The target is a peptidase C39 domain-containing protein from the FCB group, possibly a single domain of it.

Target sequence: MVKKFAIKQPKPQAAVIGKPQERIVFGFSELRPYSYVNCHNDSSFFISFFERLKKLSSLDWNTVNTSARHSFGFEKMQADSLTAAAKQHVPVGMTSLMVFRASGDNHVFLGYRDNNVFQVIFIEYNFGDVYFHGKK

Starting nanobody, numbered sequentially along the chain: QVQLVETGGGLVQAGGSLRLSCAASGNISSINIMGWFRQAPGKQRELVAAININGNTYYADSVKGRFTISRDNTKGSVYLQMNSLKPEDTAVYYCAASSRGFREEGDIYWGRGTQVTVSS

Structure prediction before any mutation:
């Protein structure tokens, strides 16, 4: 005998329940082969990054936009403030990038938002590969 | 733990040059970023130049073109060549090292500092 669990689905409400905020999607088609490619035997770096992406992917952009940078938020960085090596990889015409924490250990990844997709340009492995110091 | 020892400070005329050296000892294999901060009297300590393990460099706008940072990863040493010195460069210069970067102060090892005085 199959037990029936009568789980009442909430009734759809106009736009609130039936149309949730667009969740963050991460895209890697524009990822530059720079910095993260220096990770040779450090699987924990990528495990931490993946766990961070998993957590961020459960959020919508409204939550991220209102979060502090030390939590789930981001900061903006001018492309001109990147290292010379990183600047060579910046897409033509891009003047600023968004910076997210990649883990709790001060690693970052950088990119830009296109609708609900965050296009990842850099994943920084060695501190200072992309930038050393944030603008004030 | 990491210990940092600076040498090469002193008094120099404006337009002159100095070369600062910093030797790291202890667990130096964990150091990723080395650099130089400076603090003039009554001012906050500021990052002057930095270099990471891959040779990427940073310079404050006020020193670009005049100062050159370099590093010997096998010795755990970092150097700052300071050319065309100005009275505004007068400060205590601190060697700094970090395994994670200069983005959070708690991760930074500091030297004791060396005085650089540029007379007009």

All structures and binding effects described here come from computation rather than measurement.

## Variant 1

N56S and Y58L, both in CDR2, are predicted to be strongly deleterious relative to the starting baseline. Binder Asn56 hydrogen-bonds to target Tyr34 and Asp129 and contacts Thr83, while both replaced residues rest against target Phe132. The variant has no reliable pose. Smaller side chains may cover this patch less well, but their separate effects are unknown.

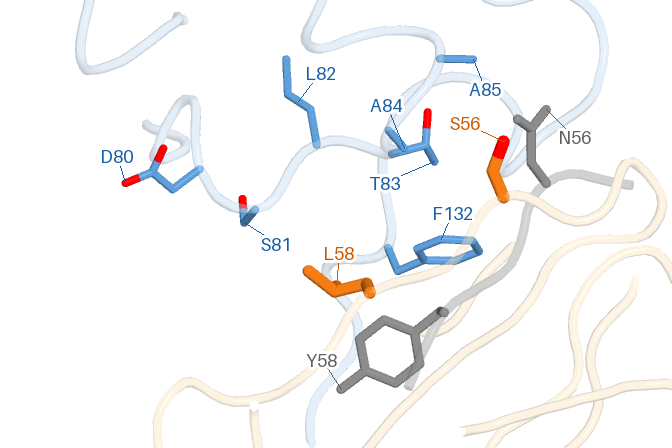
N56S and Y58L near target Thr83 and Phe132, with old side chains gray, new ones orange and target residues blue. Throughout, dashed lines are the polar contacts of just the one model drawn; the text follows the consensus of the predictions, so the two can differ.

## Variant 2

With I33L in CDR1 and I53T in CDR2, the nanobody ranks far worse. In the baseline, binder Ile33 lies against target Phe127 and Phe132, whereas binder Ile53 only grazes target Asn126. No dependable complex emerges. Leucine is also hydrophobic, so its different branching may suit the two rings poorly.

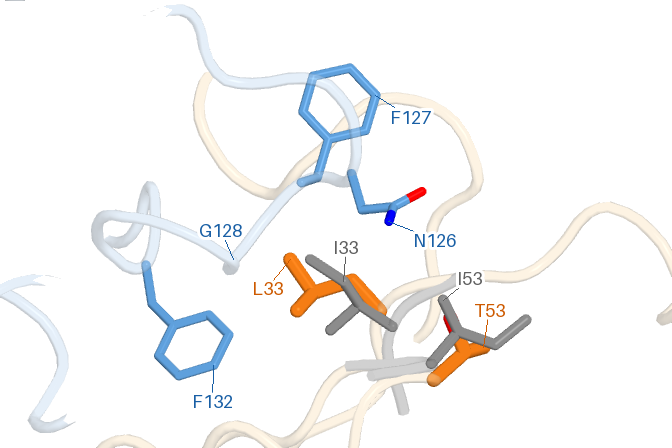
I33L and I53T beside target Asn126, Phe127 and Phe132.

## Variant 3

The CDR2 pair N52L and I53L is predicted to bind much more weakly. Binder Asn52 hydrogen-bonds to the target's Phe127 backbone and Asp129 and contacts Gly128 and Phe132, while binder Ile53 is peripheral. The variant's placement is uncertain, but a leucine at 52 cannot form those side-chain bonds, a plausible cause.

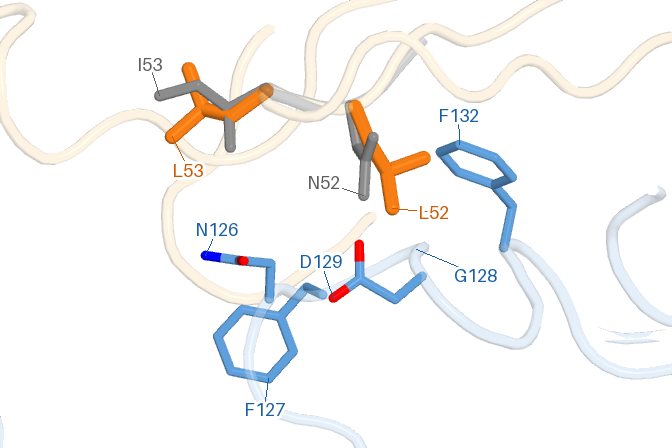
N52L and I53L laid onto the baseline pose, with target Asn126 through Asp129 and Phe132.

## Variant 4

N32Q in CDR1 with I53T ranks better and becomes the baseline. Before and after, binder position 32 only skims target Asn126 and Phe127, and position 53 skims Asn126. Elsewhere, binder Asp107 gains a hydrogen bond to target Asn106, and binder Arg100 loses its packing against target Phe127. These contacts do not clearly explain the gain. Because Thr53 is tolerated here, Leu33 is the likelier liability in variant 2.

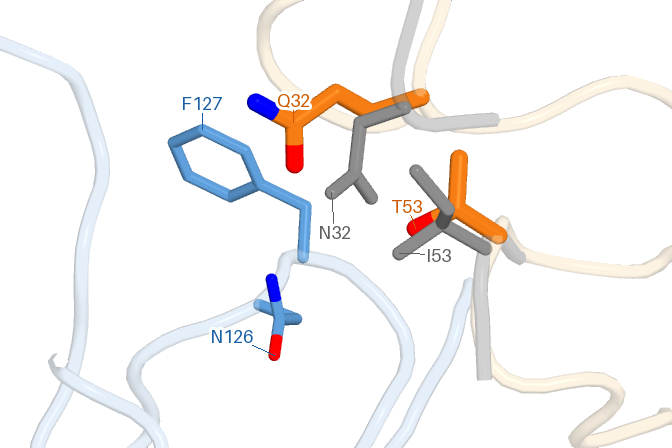
N32Q and I53T next to target Asn126 and Phe127.

## Variant 5

Combining T57D in CDR2 with F102R in CDR3 is expected to hurt badly. Binder Thr57 lightly touches target Thr83 and Phe132, and the backbone of binder Phe102 hydrogen-bonds to target His133. The variant cannot be placed with confidence. Either new charge could be costly beside this aromatic surface.

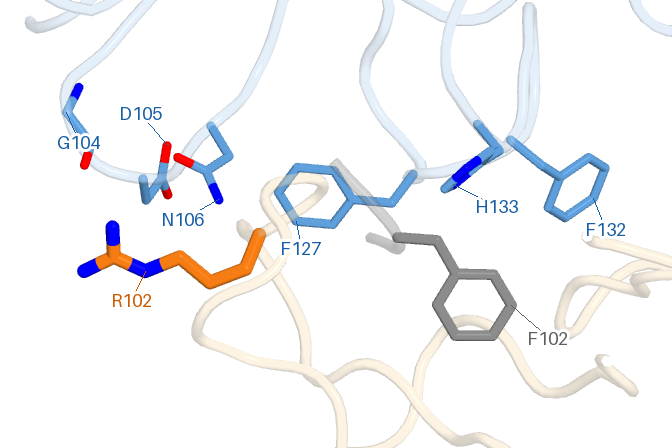
F102R laid onto the baseline pose, near target Phe127, Phe132 and His133.

## Variant 6

I33M and the reversion T53I are predicted to be beneficial, and both are carried forward. Binder Met33 keeps the contacts with target Phe127 and Phe132, and binder Ile53 now packs against target Asn126. Binder Gln32 gains a hydrogen bond to that asparagine, and binder Arg100 returns to target Phe127. Flexible methionine may let this edge of the interface settle, although neither substitution is tested alone.

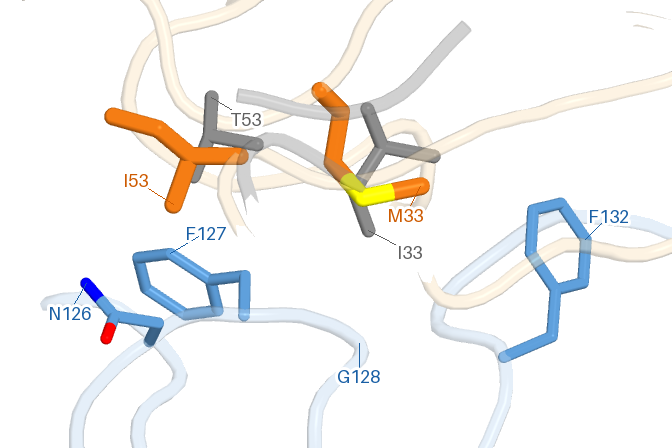
I33M and T53I with target Asn126, Phe127 and Phe132.

## Variant 7

The variant carrying N52S in CDR2 and E104P in CDR3 ranks far worse. Binder Asn52 bonds to target Asp129 and the backbone of Phe127 and Gly128, while binder Glu104 scarcely reaches target Asn106. No credible pose results. Serine may be too short to span the asparagine's partners, and proline could also distort CDR3.

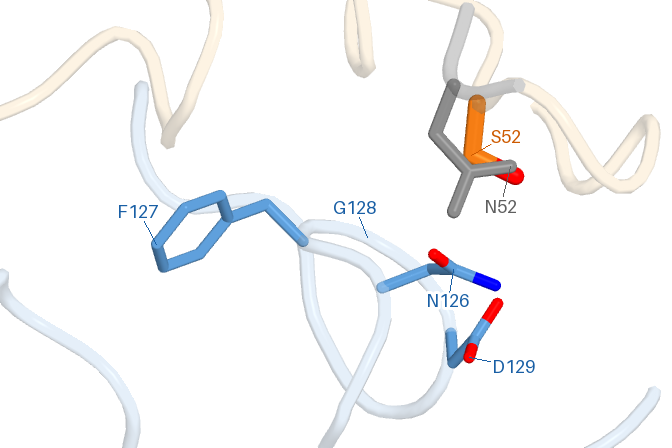
N52S beside target Asn126 through Asp129.

## Variant 8

Y58H in CDR2 and R100K in CDR3 are predicted to bind more tightly, giving a new baseline. Binder His58 keeps a ring against target Phe132. Binder Lys100 retains the arginine's contact with target Phe127 but loses the one with Asp105, and binder Met33 draws back from both phenylalanines. The contacts leave the improvement unexplained.

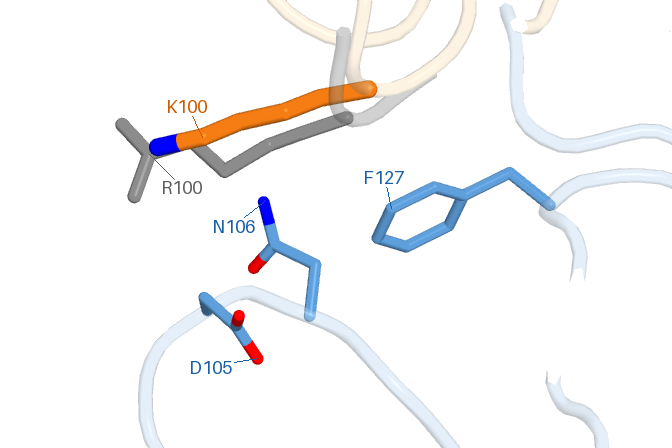
R100K near target Asp105, Asn106 and Phe127.

## Variant 9

Q32N in CDR1 and H58K in CDR2 are predicted to be neutral together, so the baseline stands. Binder Gln32 bonds to target Asn126, whereas the shorter Asn32 bonds to the target's Phe127 backbone. Binder Lys58 still contacts target Phe132, suggesting that its long aliphatic stem can stand in for a ring.

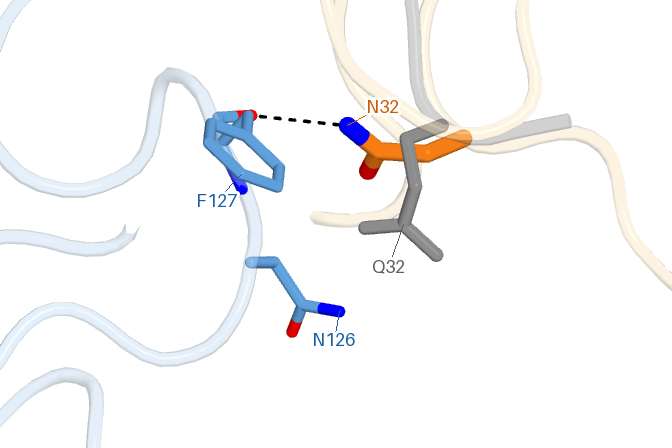
Q32N alongside target Asn126 and Phe127.

## Variant 10

A large loss of binding is predicted for N52Y with N54S, both in CDR2. In the baseline, both asparagines hydrogen-bond to target Asp129, with binder Asn52 also engaging the target's backbone and binder Asn54 its Asn126. The variant lacks a trustworthy pose. A bulky tyrosine and a short serine probably cannot reproduce this close-fitting polar network.

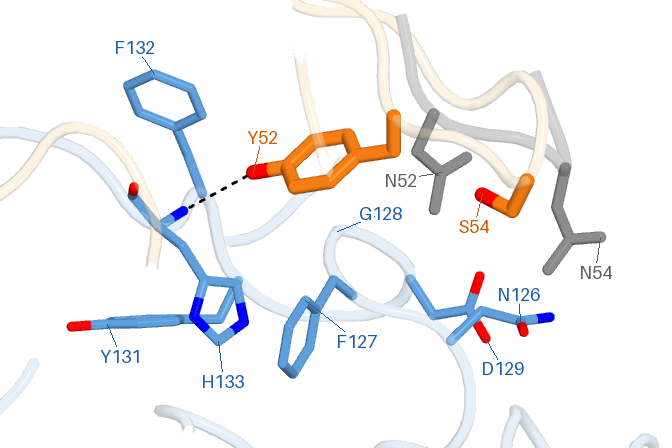
N52Y and N54S with target Asn126 through Asp129 and Phe132.

## Variant 11

N56R in CDR2 and R103I in CDR3 rank worse than the baseline. Binder Arg56 keeps the hydrogen bond to target Tyr34 and contacts Ala85 and Gly128, but it no longer bonds to Asp129. Binder Ile103 packs against target Asn106 and His133 and removes a like-charge approach to target Arg69. However, the backbone bonds from binder positions 102 and 103 to target His133 disappear, which may outweigh the new packing.

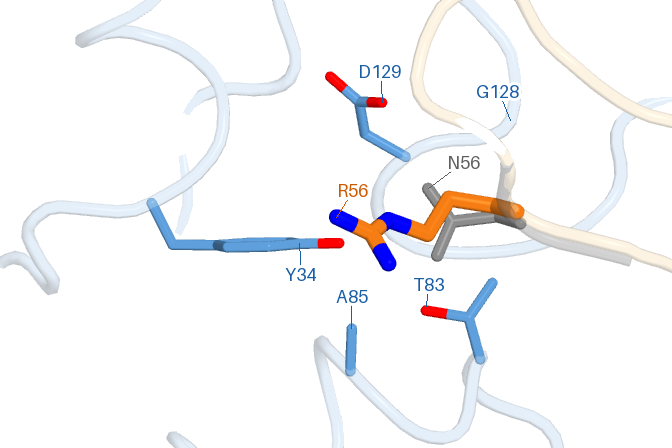
N56R among target Tyr34, Thr83, Ala85, Gly128 and Asp129.

## Variant 12

N56I in CDR2 with G101S in CDR3 ranks about level with the baseline, which is retained. Binder Ile56 contacts target Thr83 but gives up the hydrogen bonds to Tyr34 and Asp129. Binder Ser101 packs against target Phe127 and His133, which glycine only brushes. Either the lost bonds matter little or the serine offsets them.

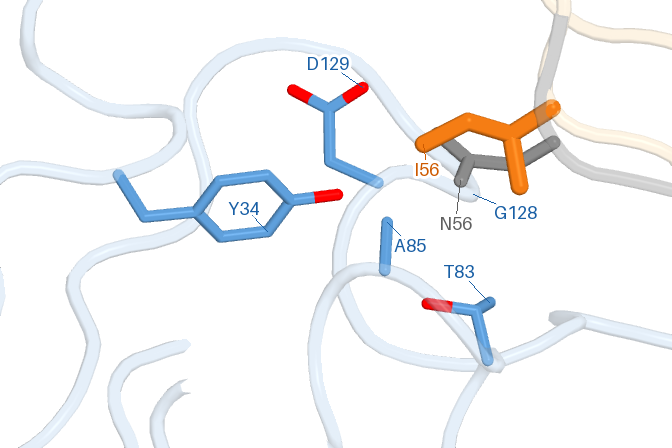
N56I near target Tyr34, Thr83 and Asp129.

## Variant 13

M33I in CDR1 and N54G in CDR2 are predicted to be strongly deleterious. Binder Ile33 packs against target Phe132, where methionine is now only marginally engaged. Binder Gly54 has no side chain to keep the hydrogen bonds to target Asn126 and Asp129. Since earlier baselines accommodate Ile33, the missing amide is the more probable cause.

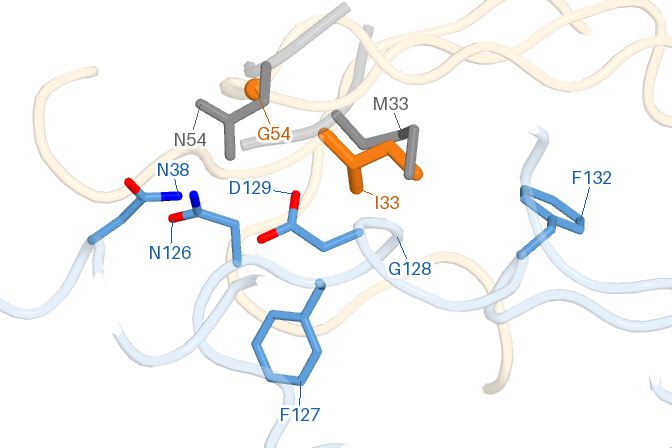
N54G and M33I with target Asn126, Phe127, Asp129 and Phe132.

## Variant 14

The CDR3 substitutions S99D and G101S are expected to help, and both enter the baseline. Binder Asp99, like the serine it replaces, only grazes target Phe127. Binder Ser101 again fills space against target Phe127 and His133, this time with binder Asn56 in place. That packing may account for the gain, although an effect of the aspartate on the loop cannot be excluded.

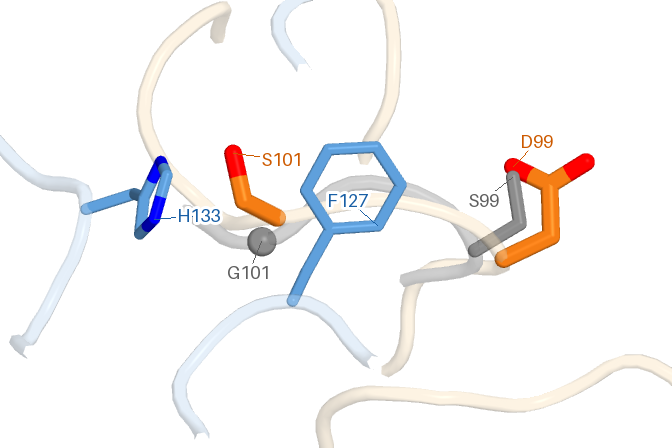
G101S and S99D beside target Phe127 and His133.

## Variant 15

With N54R and H58Y in CDR2, the nanobody is predicted to bind more weakly, and the baseline is kept. Binder Arg54 trades hydrogen bonds to target Asn126 and Asp129 for a salt bridge to Asp129 and packing against Asn38 and Asn126. Binder Tyr58 contacts target His133 as well as Phe132, while binder Gln32 loses its bond to target Asn126. Charge pairing seems a poor replacement for the compact amide, though the tyrosine may contribute.

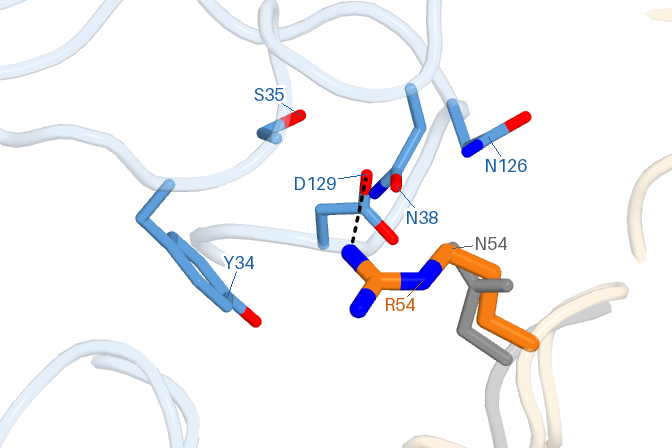
N54R near target Asn38, Asn126 and Asp129.

## Best design and target preferences

Variant 14 is the best design overall. It carries N32Q, I33M, Y58H, S99D, R100K and G101S, ranks far better than the start and has a confidently predicted interface.

Final sequence: QVQLVETGGGLVQAGGSLRLSCAASGNISSIQMMGWFRQAPGKQRELVAAININGNTHYADSVKGRFTISRDNTKGSVYLQMNSLKPEDTAVYYCAASDKSFREEGDIYWGRGTQVTVSS

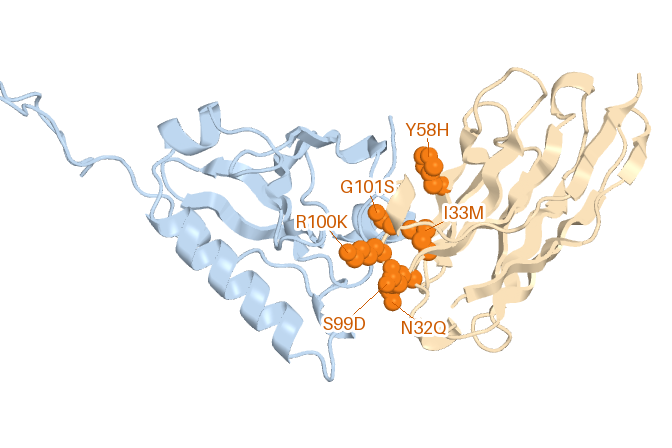
The final complex, with the target pale blue, the binder pale orange and side chains that differ from the start as orange spheres.

The predictions favor a binder that grips the target loop from Asn126 to His133 with compact polar groups and covers its rings. Binder Asn52 and Asn54 appear central: both bond to target Asp129, and they also engage the Phe127 backbone and Asn126, respectively. Every variant replacing either ranks worse, although always with a second substitution. Binder Gln32 and Ile53 add contacts to target Asn126, and binder Asn56 links target Asp129 and Thr83.

Binder Leu47, Ala50, His58 and Phe102 cover target Phe132, while binder Lys100 and Ser101 meet target Phe127. Binder Arg103 forms a backbone bond to target His133 and a salt bridge to target Glu75. There appears to be latitude for either amide at binder position 32, isoleucine or methionine at 33, asparagine or isoleucine at 56, and tyrosine, histidine or lysine at 58.

The predictions chiefly argue against replacing the amides at 52 and 54. On less direct evidence, they also disfavor leucine at 33 and the pairs N56S with Y58L, T57D with F102R, and N56R with R103I.